User: The target is a type II toxin-antitoxin system RelE/ParE family toxin from Bacillota.

Target sequence: MNYKVVQTETADAQIRKIILYVAENFGREVALEKLEELERNLLDLGKYPQKCVELRYLVLKRQGYKVLVLEKNLVFYKINEEKQEAIIYAVVDHRPDYLNIIRGL

Starting antibody Fv, numbered sequentially along each chain: VH: EVQLQQSGVELVRAGSSVKMSCKASGYTFTSYDMNWVKQRPGQGLEWIGYNDIYNDDTAYNEKFKGKTTLTVDKSSSTAYMQLRSLTSEDSAVYFCARDLNILTARTFEYWGQGTTLTVSS VL: DIQMTQIPSSLSASLGDRVSISCRASQDIDYKLNWYQQKPDGTIKLLIYFGFLLQSGVPSRFSGSGSGTDYSLTISNLEQEDIATYFCQQAGRNTSTFGGGTKLEIK

Modelled complex:
């Protein structure tokens, strides 16, 4: 049973920024590898939608956010059980200020 | 290997309808939208719309609402496009197309071979 | 409602030449710009996406550049196989618009 993975416009823009940054700093081949890595992890999230760590920030947890921790990125998502969808709201680098990014969601 | 196989050439009279097909293979059909593109002779490409196959939903370019109906058959992994009230302006090659991956929306790596439609008076 | 203006509509060049095709969007499209090649037999191939990312299997003599509203496809060291029509595309999730195309001939 696979949940469909969908992205918000915000998440799409954030992914594009990551790919452009990788291409500019590490080359186009590395950027293509990163794009494939992100797709694999998001499709895998569709197979295992509860594959997340406990979110420490109570206000975000109460809003239904879950987080998938990747090597260099955090993926913030919600589950729509009625549609069997995993909705990707944000994809960000690991950094101390990610709460400010999430608040803009 | 992802493949999109389209139905053959159509020669039809003005005022009638036509339904063409696009059979998909090599991937999970419901995981990706199926897109359709029109190309008139000597003209550019026009995006017609897509099926969100997982959600049984469709979206159309405004120009093609009322002219086209996009449907799918999940059991045969086949997408269909019906054109109605045909005129000479509908004479074109019609392509089905799938995205490269879920992160590159409307970036068409996989194309059908095209179905040529000729509308005669 | 994004309009795509592609220039030139046709282009004639010699083997080994370097040519550029430009594409302008009516508003900022933030690298949501693709380039396609359509061979004379009608087959269509993705060349470049995200404005400059070269698709797998596409020769490195193809390159994309630009940002905002203005994008370009450059083909260096033209080869006979590059005879084709080239299209740019604005690739929004819910809407997509193609440029008018550029027919490339080699002479």
């Amino acid at each position: 049973m696979n949940y469909k993975v969908v992205q918000t416009e915000t998440a799409d823009a954030q992914i594009r920024k990551i790919i452009l940054y990788v291409a500019e700093n590490f080359g186009r081949e590395v950027a293509l590898e990163k794009l494939e890595e992100l797709e694999r992890n998001l499709l895998d999230l569709g197979k295992y939608p509860q594959k997340c760590v406990e979110l420490r920030y109570l206000v975000l947890k109460r809003q239904g956010y879950k987080v998938l921790v990747l090597e260099k990125n955090l993926v913030f998502y919600k589950i729509n059980e009625e549609k069997q969808e995993a909705i990707i709201y944000a994809v960000v680098d690991h950094r101390p200020d990610y709460l400010n990014i999430i608040r803009g969601l | 290997e992802v493949q999109l196989q389209q139905s053959g050439v159509e020669l039809v009279r003005a005022g009638s309808s036509v339904k063409m097909s696009c059979k998909a293979s090599g991937y999970t059909f419901t995981s990706y939208d199926m897109n359709w593109v029109k190309q008139r002779p000597g003209q550019g490409l026009e995006w017609i719309g897509y099926n969100d196959i997982y959600n049984d939903d469709t979206a159309y370019n405004e120009k093609f609402k009322g002219k086209t109906t996009l449907t799918v058959d999940k059991s045969s992994s086949t997408a269909y496009m019906q054109l109605r009230s045909l005129t000479s302006e509908d004479s074109a090659v019609y392509f089905c197309a799938r995205d490269l991956n879920i992160l590159t929306a409307r970036t068409f790596e996989y194309w059908g071979q095209g179905t040529t439609l000729t509308v005669s008076s | 409602d994004i309009q795509m203006t592609q220039i030139p509509s046709s282009l004639s060049a010699s083997l080994g030449d370097r040519v550029s095709i430009s594409c302008r969007a009516s508003q900022d499209i933030d690298y949501k710009l693709n380039w396609y090649q359509q061979k004379p037999d009608g087959t269509i191939k993705l060349l470049i996406y995200f404005g400059f990312l070269l698709q797998s299997g596409v020769p490195s003599r193809f390159s994309g550049s630009g940002s905002g509203t203005d994008y370009s496809l450059t083909i260096s060291n033209l080869e006979q196989e590059d005879i084709a029509t080239y299209f740019c595309q604005q690739a929004g999730r819910n809407t997509s618009t193609f440029g008018g195309g550029t027919k490339l001939e080699i002479k």

Advisor: All structures and outcomes here are computed predictions for the binding interface, not measurements.

User: What happens with heavy D33L and light D30E/L53K?

Advisor: Heavy D33 and light D30 form salt bridges with target K4 and R16, respectively, while light L53 rests against target R28 and L32. Predicted binding is greatly reduced, and the mutant cannot be placed reliably. Losing a charge pair or bringing lysine near target R28 could be responsible, but neither is isolated.

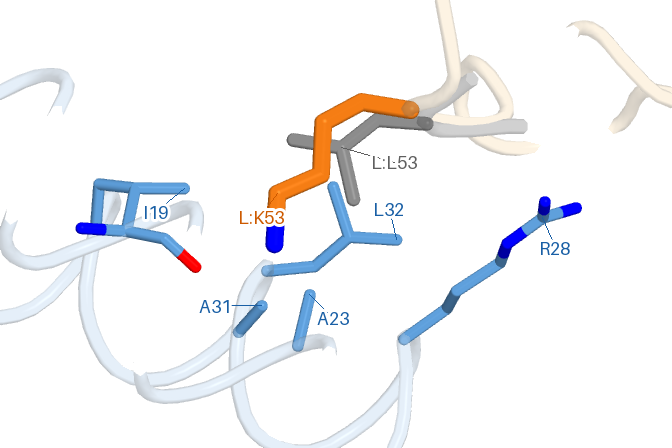
Light L53K is overlaid on the starting pose near target R28 and L32, with the old side chain gray, the new one orange and target residues blue. The close-ups each come from a single predicted structure, whose polar contacts are dashed; the text goes by what most predictions agree on, which may be fewer bonds.

User: What about light R93K?

Advisor: This CDR-L3 arginine forms a salt bridge with target D12. Predicted binding is essentially unchanged. The lysine makes no lasting contact, suggesting that the bridge contributes little. The starting design remains the current lead.

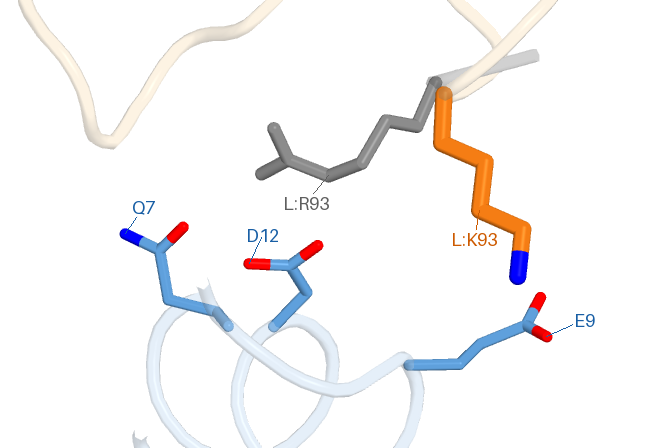
Light R93K is shown with target Q7, E9 and D12.

User: And heavy T58I?

Advisor: This CDR-H2 threonine has no persistent contact with the target. The substitution leaves predicted binding about unchanged and is not kept. Isoleucine also finds no partner.

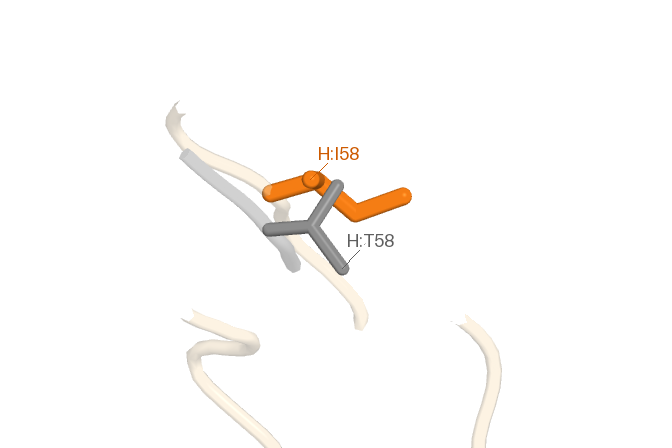
Heavy T58I is shown with no target residue close enough to draw.

User: How does heavy Y54N with light Y31R/F52Y fare?

Advisor: Heavy Y54 lies against target K4 and hydrogen-bonds to the Q84 backbone. Light Y31 and F52 both touch target L20, with F52 also reaching A23 and R28. Predicted binding is sharply reduced, leaving no dependable pose. Replacing two aromatic rings with polar or charged groups may cost too much packing.

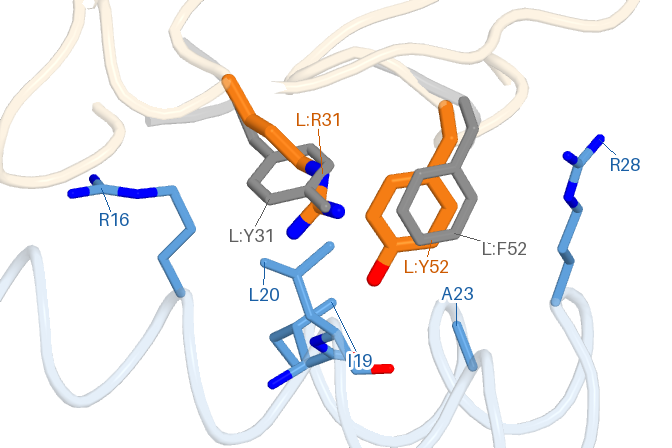
Light Y31R/F52Y is overlaid on the starting pose near target R16, L20, A23 and R28.

User: What does light L53I do alone?

Advisor: This CDR-L2 leucine sits against target R28 and L32. Predicted binding is greatly reduced, and the binding orientation becomes uncertain. Isoleucine is similarly hydrophobic but branches closer to the backbone, so this site probably depends on side-chain shape.

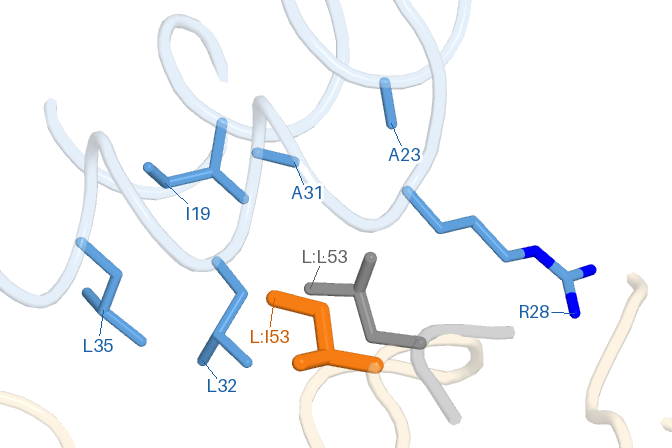
Light L53I is shown among target I19, R28, A31 and L32.

User: What about heavy I102T with light Y49K/L53Y?

Advisor: Heavy I102 in CDR-H3 contacts target V5, E39 and L43. Light framework residue Y49 covers target L32 and L35, beside light L53 on R28 and L32. The mutant has much reduced predicted binding and no trustworthy pose. Threonine and lysine are likely poor partners for these largely nonpolar surfaces, and tyrosine may not fit the leucine's space.

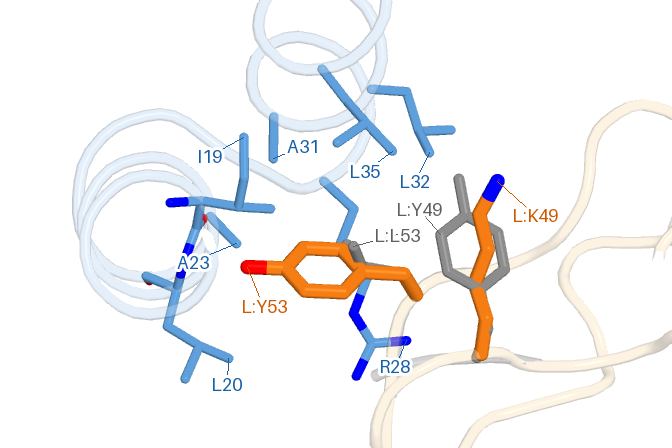
Light Y49K/L53Y is overlaid on the starting pose near target R28, L32 and L35.

User: And heavy N101D with light Y31N/F52T?

Advisor: Heavy N101 touches target E39, while light Y31 and F52 cover the helix around target L20. Predicted binding is again greatly reduced, with no reliable placement. Aspartate could repel target E39, and the smaller light-chain residues could leave L20 uncovered. Their effects cannot be separated.

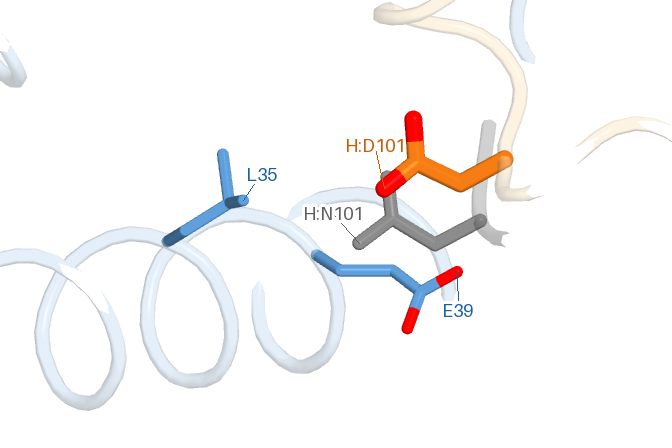
Heavy N101D is overlaid on the starting pose beside target L35 and E39.

User: What happens with light K32Q/N94R?

Advisor: Light K32 in CDR-L1 lies against target R16, putting like charges together; light N94 has no steady partner. Predicted binding is improved, and this mutant becomes the current lead. Glutamine keeps the R16 contact without the positive charge, while light R94 makes no lasting contact. Relief of repulsion is the likely reason, though neither substitution is tested alone.

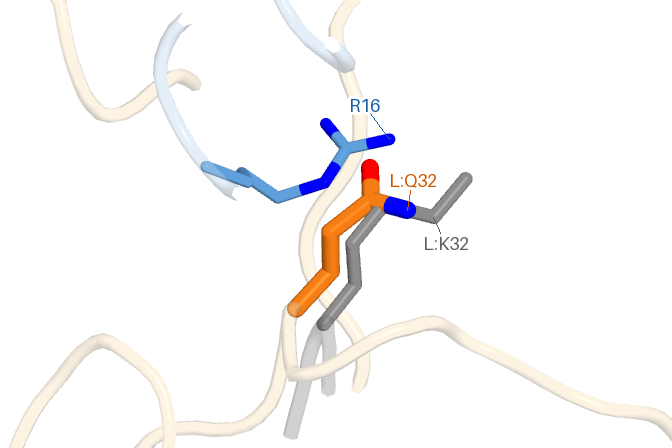
Light K32Q is shown beside target R16.

User: What does heavy Y54H do on that background?

Advisor: The CDR-H2 tyrosine touches target K4 and hydrogen-bonds to the Q84 backbone. With histidine, predicted binding is improved, so it joins the current lead. It preserves those interactions, adds packing against target Q84 and gains a hydrogen bond to the K83 backbone. The compact polar ring seems better matched to this turn.

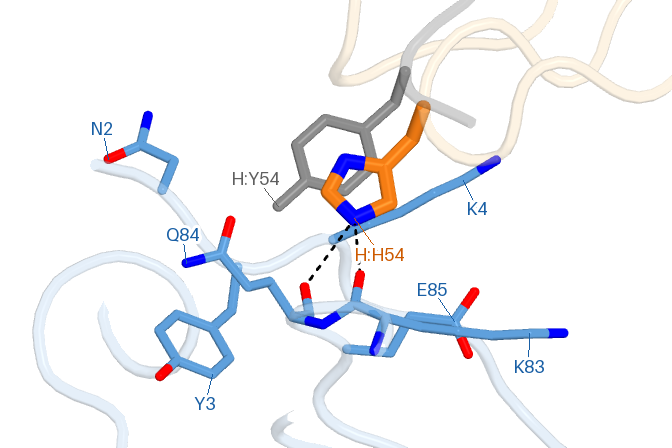
Heavy Y54H is shown with target K4, K83, Q84 and E85.

User: How about light F52Y/R93G?

Advisor: Light F52 contacts target L20, A23 and R28. In the current lead, light R93 bonds with target Q7 as well as D12. The pair leaves predicted binding greatly reduced. Tyrosine adds a hydrogen bond to the target L20 backbone, but glycine makes no steady contact and the pose shifts. Heavy I102 loses its backbone hydrogen bond to target E39, and light L53 leaves target L32. The wider disruption probably outweighs the new bond.

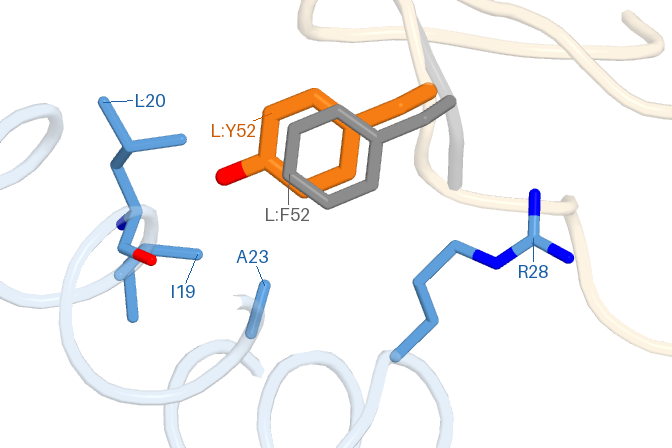
Light F52Y is shown with target I19, L20, A23 and R28.

User: And heavy H54D/L103D?

Advisor: Heavy H54 engages target K4, K83 and Q84, while heavy L103 in CDR-H3 nestles against target L35, L38 and E39. Predicted binding is severely reduced, and no convincing pose emerges. Burying aspartate among leucines and next to a glutamate is probably costly, and losing the histidine ring may contribute.

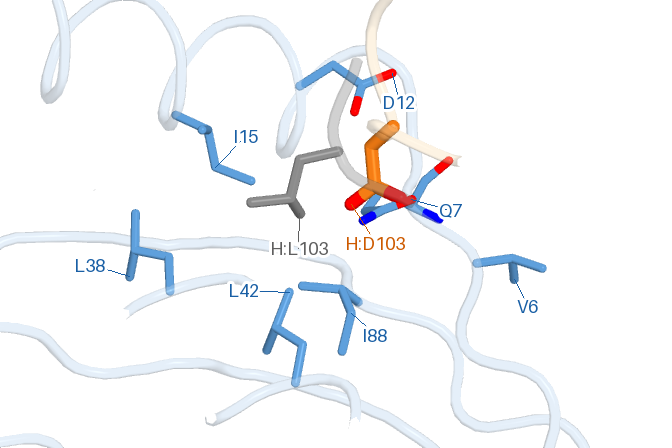
Heavy L103D is overlaid on the current lead's pose near target D12, I15, L38 and L42.

User: What about heavy H54E/L103M with light L53Y?

Advisor: The heavy residues hold the same target patches, around K4 and L35, and light L53 touches target L32. Here too, predicted binding is greatly reduced and the placement is unreliable. Methionine stays hydrophobic but cannot be judged separately, since the mutant also replaces the helpful histidine and the sensitive light-chain leucine.

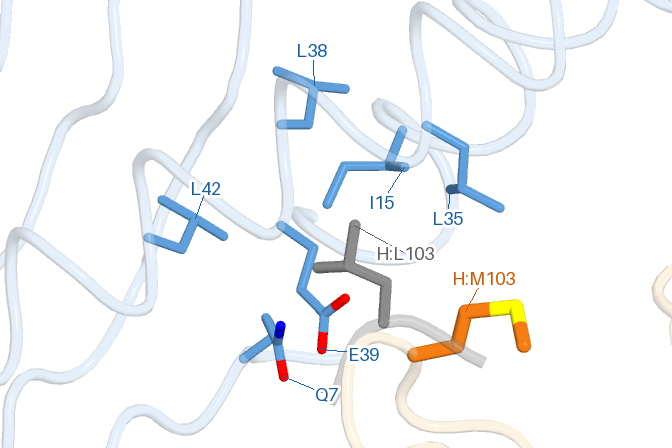
Heavy L103M is overlaid on the current lead's pose among target I15, L35, L38 and E39.

User: How does light F50L/R93Y compare?

Advisor: Light F50 in CDR-L2 spans target R16 and I19, and light R93 bonds with target Q7 and D12. Predicted binding is reduced. Leucine keeps R16 but loses I19, tyrosine only grazes target V6 and Q7, and heavy H54 no longer rests against target Q84. Looser packing is a plausible cause.

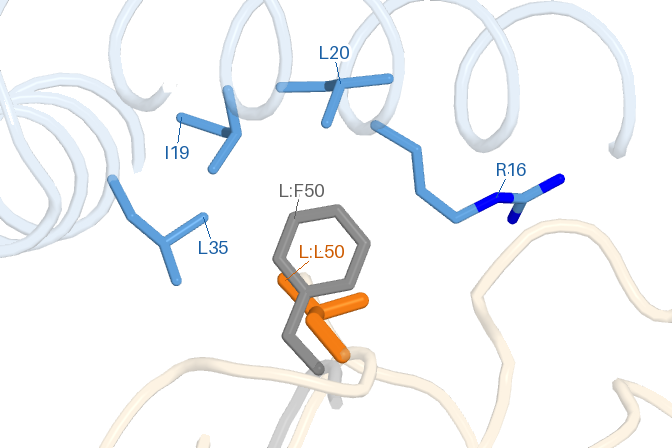
Light F50L is shown with target R16, I19 and L20.

User: What happens with heavy I53P/N101S and light R93L?

Advisor: Heavy I53 has no steady target contact, heavy N101 touches target E39, and light R93 bonds with target Q7 and D12. Together the substitutions give improved predicted binding and become the current lead. Proline makes no lasting contact, serine hydrogen-bonds to target E39, and leucine lies against target E9 and D12.

Heavy Y32 also gains a hydrogen bond to target E39, heavy H54 reaches Y3, and heavy L103 reaches I15. Light F52 loses target A23 and R28, and the light G64 backbone bond to R28 disappears. Closer heavy-chain engagement may outweigh those losses, but no single substitution can take the credit.

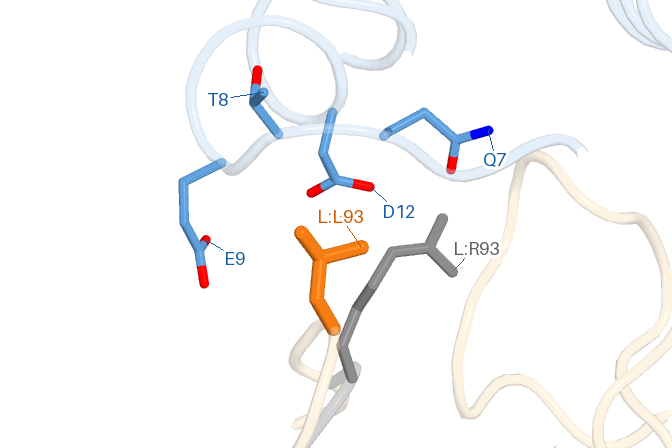
Light R93L is shown with target Q7, E9 and D12.

User: And heavy Y32Q/D52L?

Advisor: Heavy Y32 hydrogen-bonds to target E39. Heavy D52 forms a salt bridge with target K4 but sits near the like-charged E85. The result is reduced predicted binding. Glutamine merely brushes target K4, and leucine touches it without pairing charges. The heavy D33 salt bridge to K4 and the heavy I102 backbone bond to E39 also disappear. Relieved repulsion and new contacts elsewhere apparently cannot replace these polar anchors.

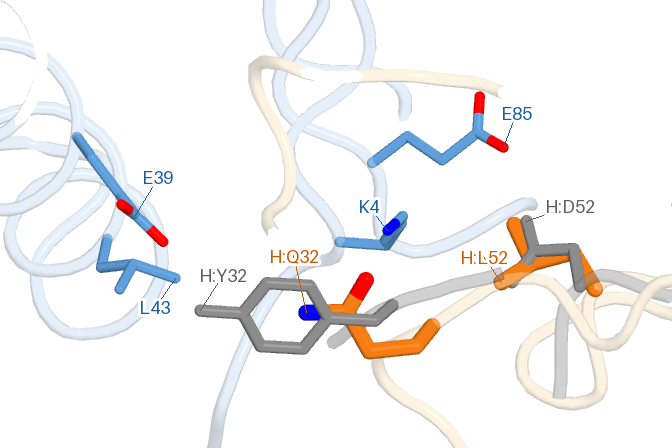
Heavy Y32Q/D52L is shown with target K4, E39 and E85.

User: What about heavy S101K with light Y31W/Y49W?

Advisor: Heavy S101 hydrogen-bonds to target E39, while light Y31 and Y49 touch target L20 and L35, respectively. Predicted binding is reduced. Lysine trades the hydrogen bond for packing and a salt bridge with target E36. The tryptophans keep the tyrosines' contacts, and light W49 adds target L32. However, light L53 loses target R28 and L32, and light F52 loses E24 while regaining A23. The added bulk may displace CDR-L2.

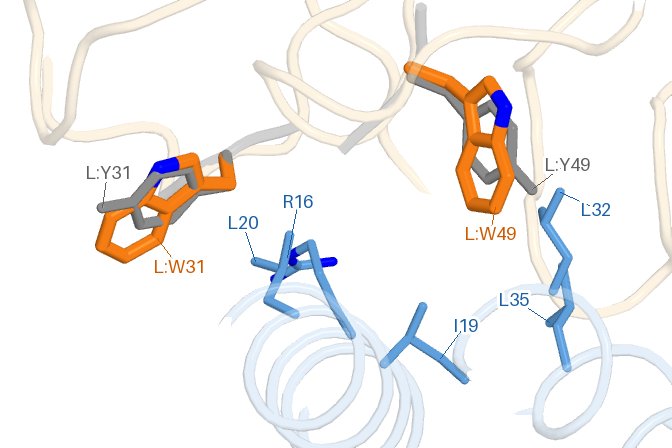
Light Y31W/Y49W is shown with target L20, L32 and L35.

User: Which design is best overall, and what does this target want?

Advisor: The best carries heavy I53P/Y54H/N101S and light K32Q/R93L/N94R. Its predicted binding is greatly improved over the start, and its modelled interface is confident.

Final sequence: VH: EVQLQQSGVELVRAGSSVKMSCKASGYTFTSYDMNWVKQRPGQGLEWIGYNDPHNDDTAYNEKFKGKTTLTVDKSSSTAYMQLRSLTSEDSAVYFCARDLSILTARTFEYWGQGTTLTVSS VL: DIQMTQIPSSLSASLGDRVSISCRASQDIDYQLNWYQQKPDGTIKLLIYFGFLLQSGVPSRFSGSGSGTDYSLTISNLEQEDIATYFCQQAGLRTSTFGGGTKLEIK

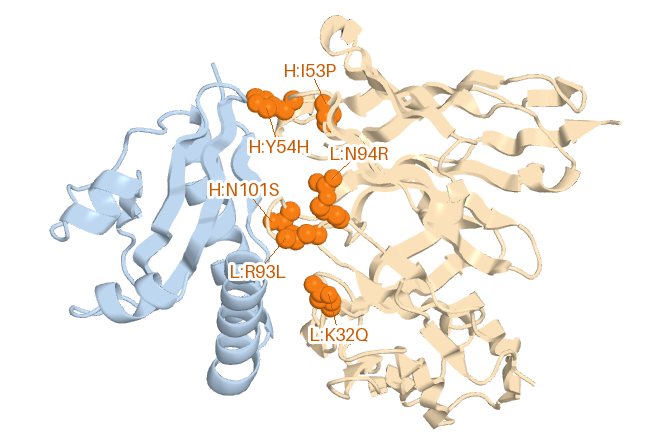
The final complex shows the target in pale blue, the binder in pale orange and side chains that differ from the start as orange spheres.

The predictions favor a hydrophobic center, with heavy I102 and L103 against target V5, I15, L35, L38 and L43. They favor keeping the aromatic light Y31, Y49, F50 and F52 over the target helices, although these are only changed in combinations. Light L53, against target R28 and L32, has the clearest shape requirement, since even isoleucine is poorly tolerated.

Around that center, they favor acidic heavy D33 and D52 for target K4, and heavy H54 for the K83 and Q84 backbone. Target E39 is served by neutral hydrogen-bond donors, heavy Y32 and S101. Target R16 pairs with acidic light D30 and appears to prefer an uncharged residue at light 32. Light 93 needs no salt bridge and accommodates leucine.

The changes to avoid, as far as these predictions show, are charged or small polar residues on the hydrophobic patches, added like-charge pairs beside target R16 or E39, and bulk that dislodges light L53.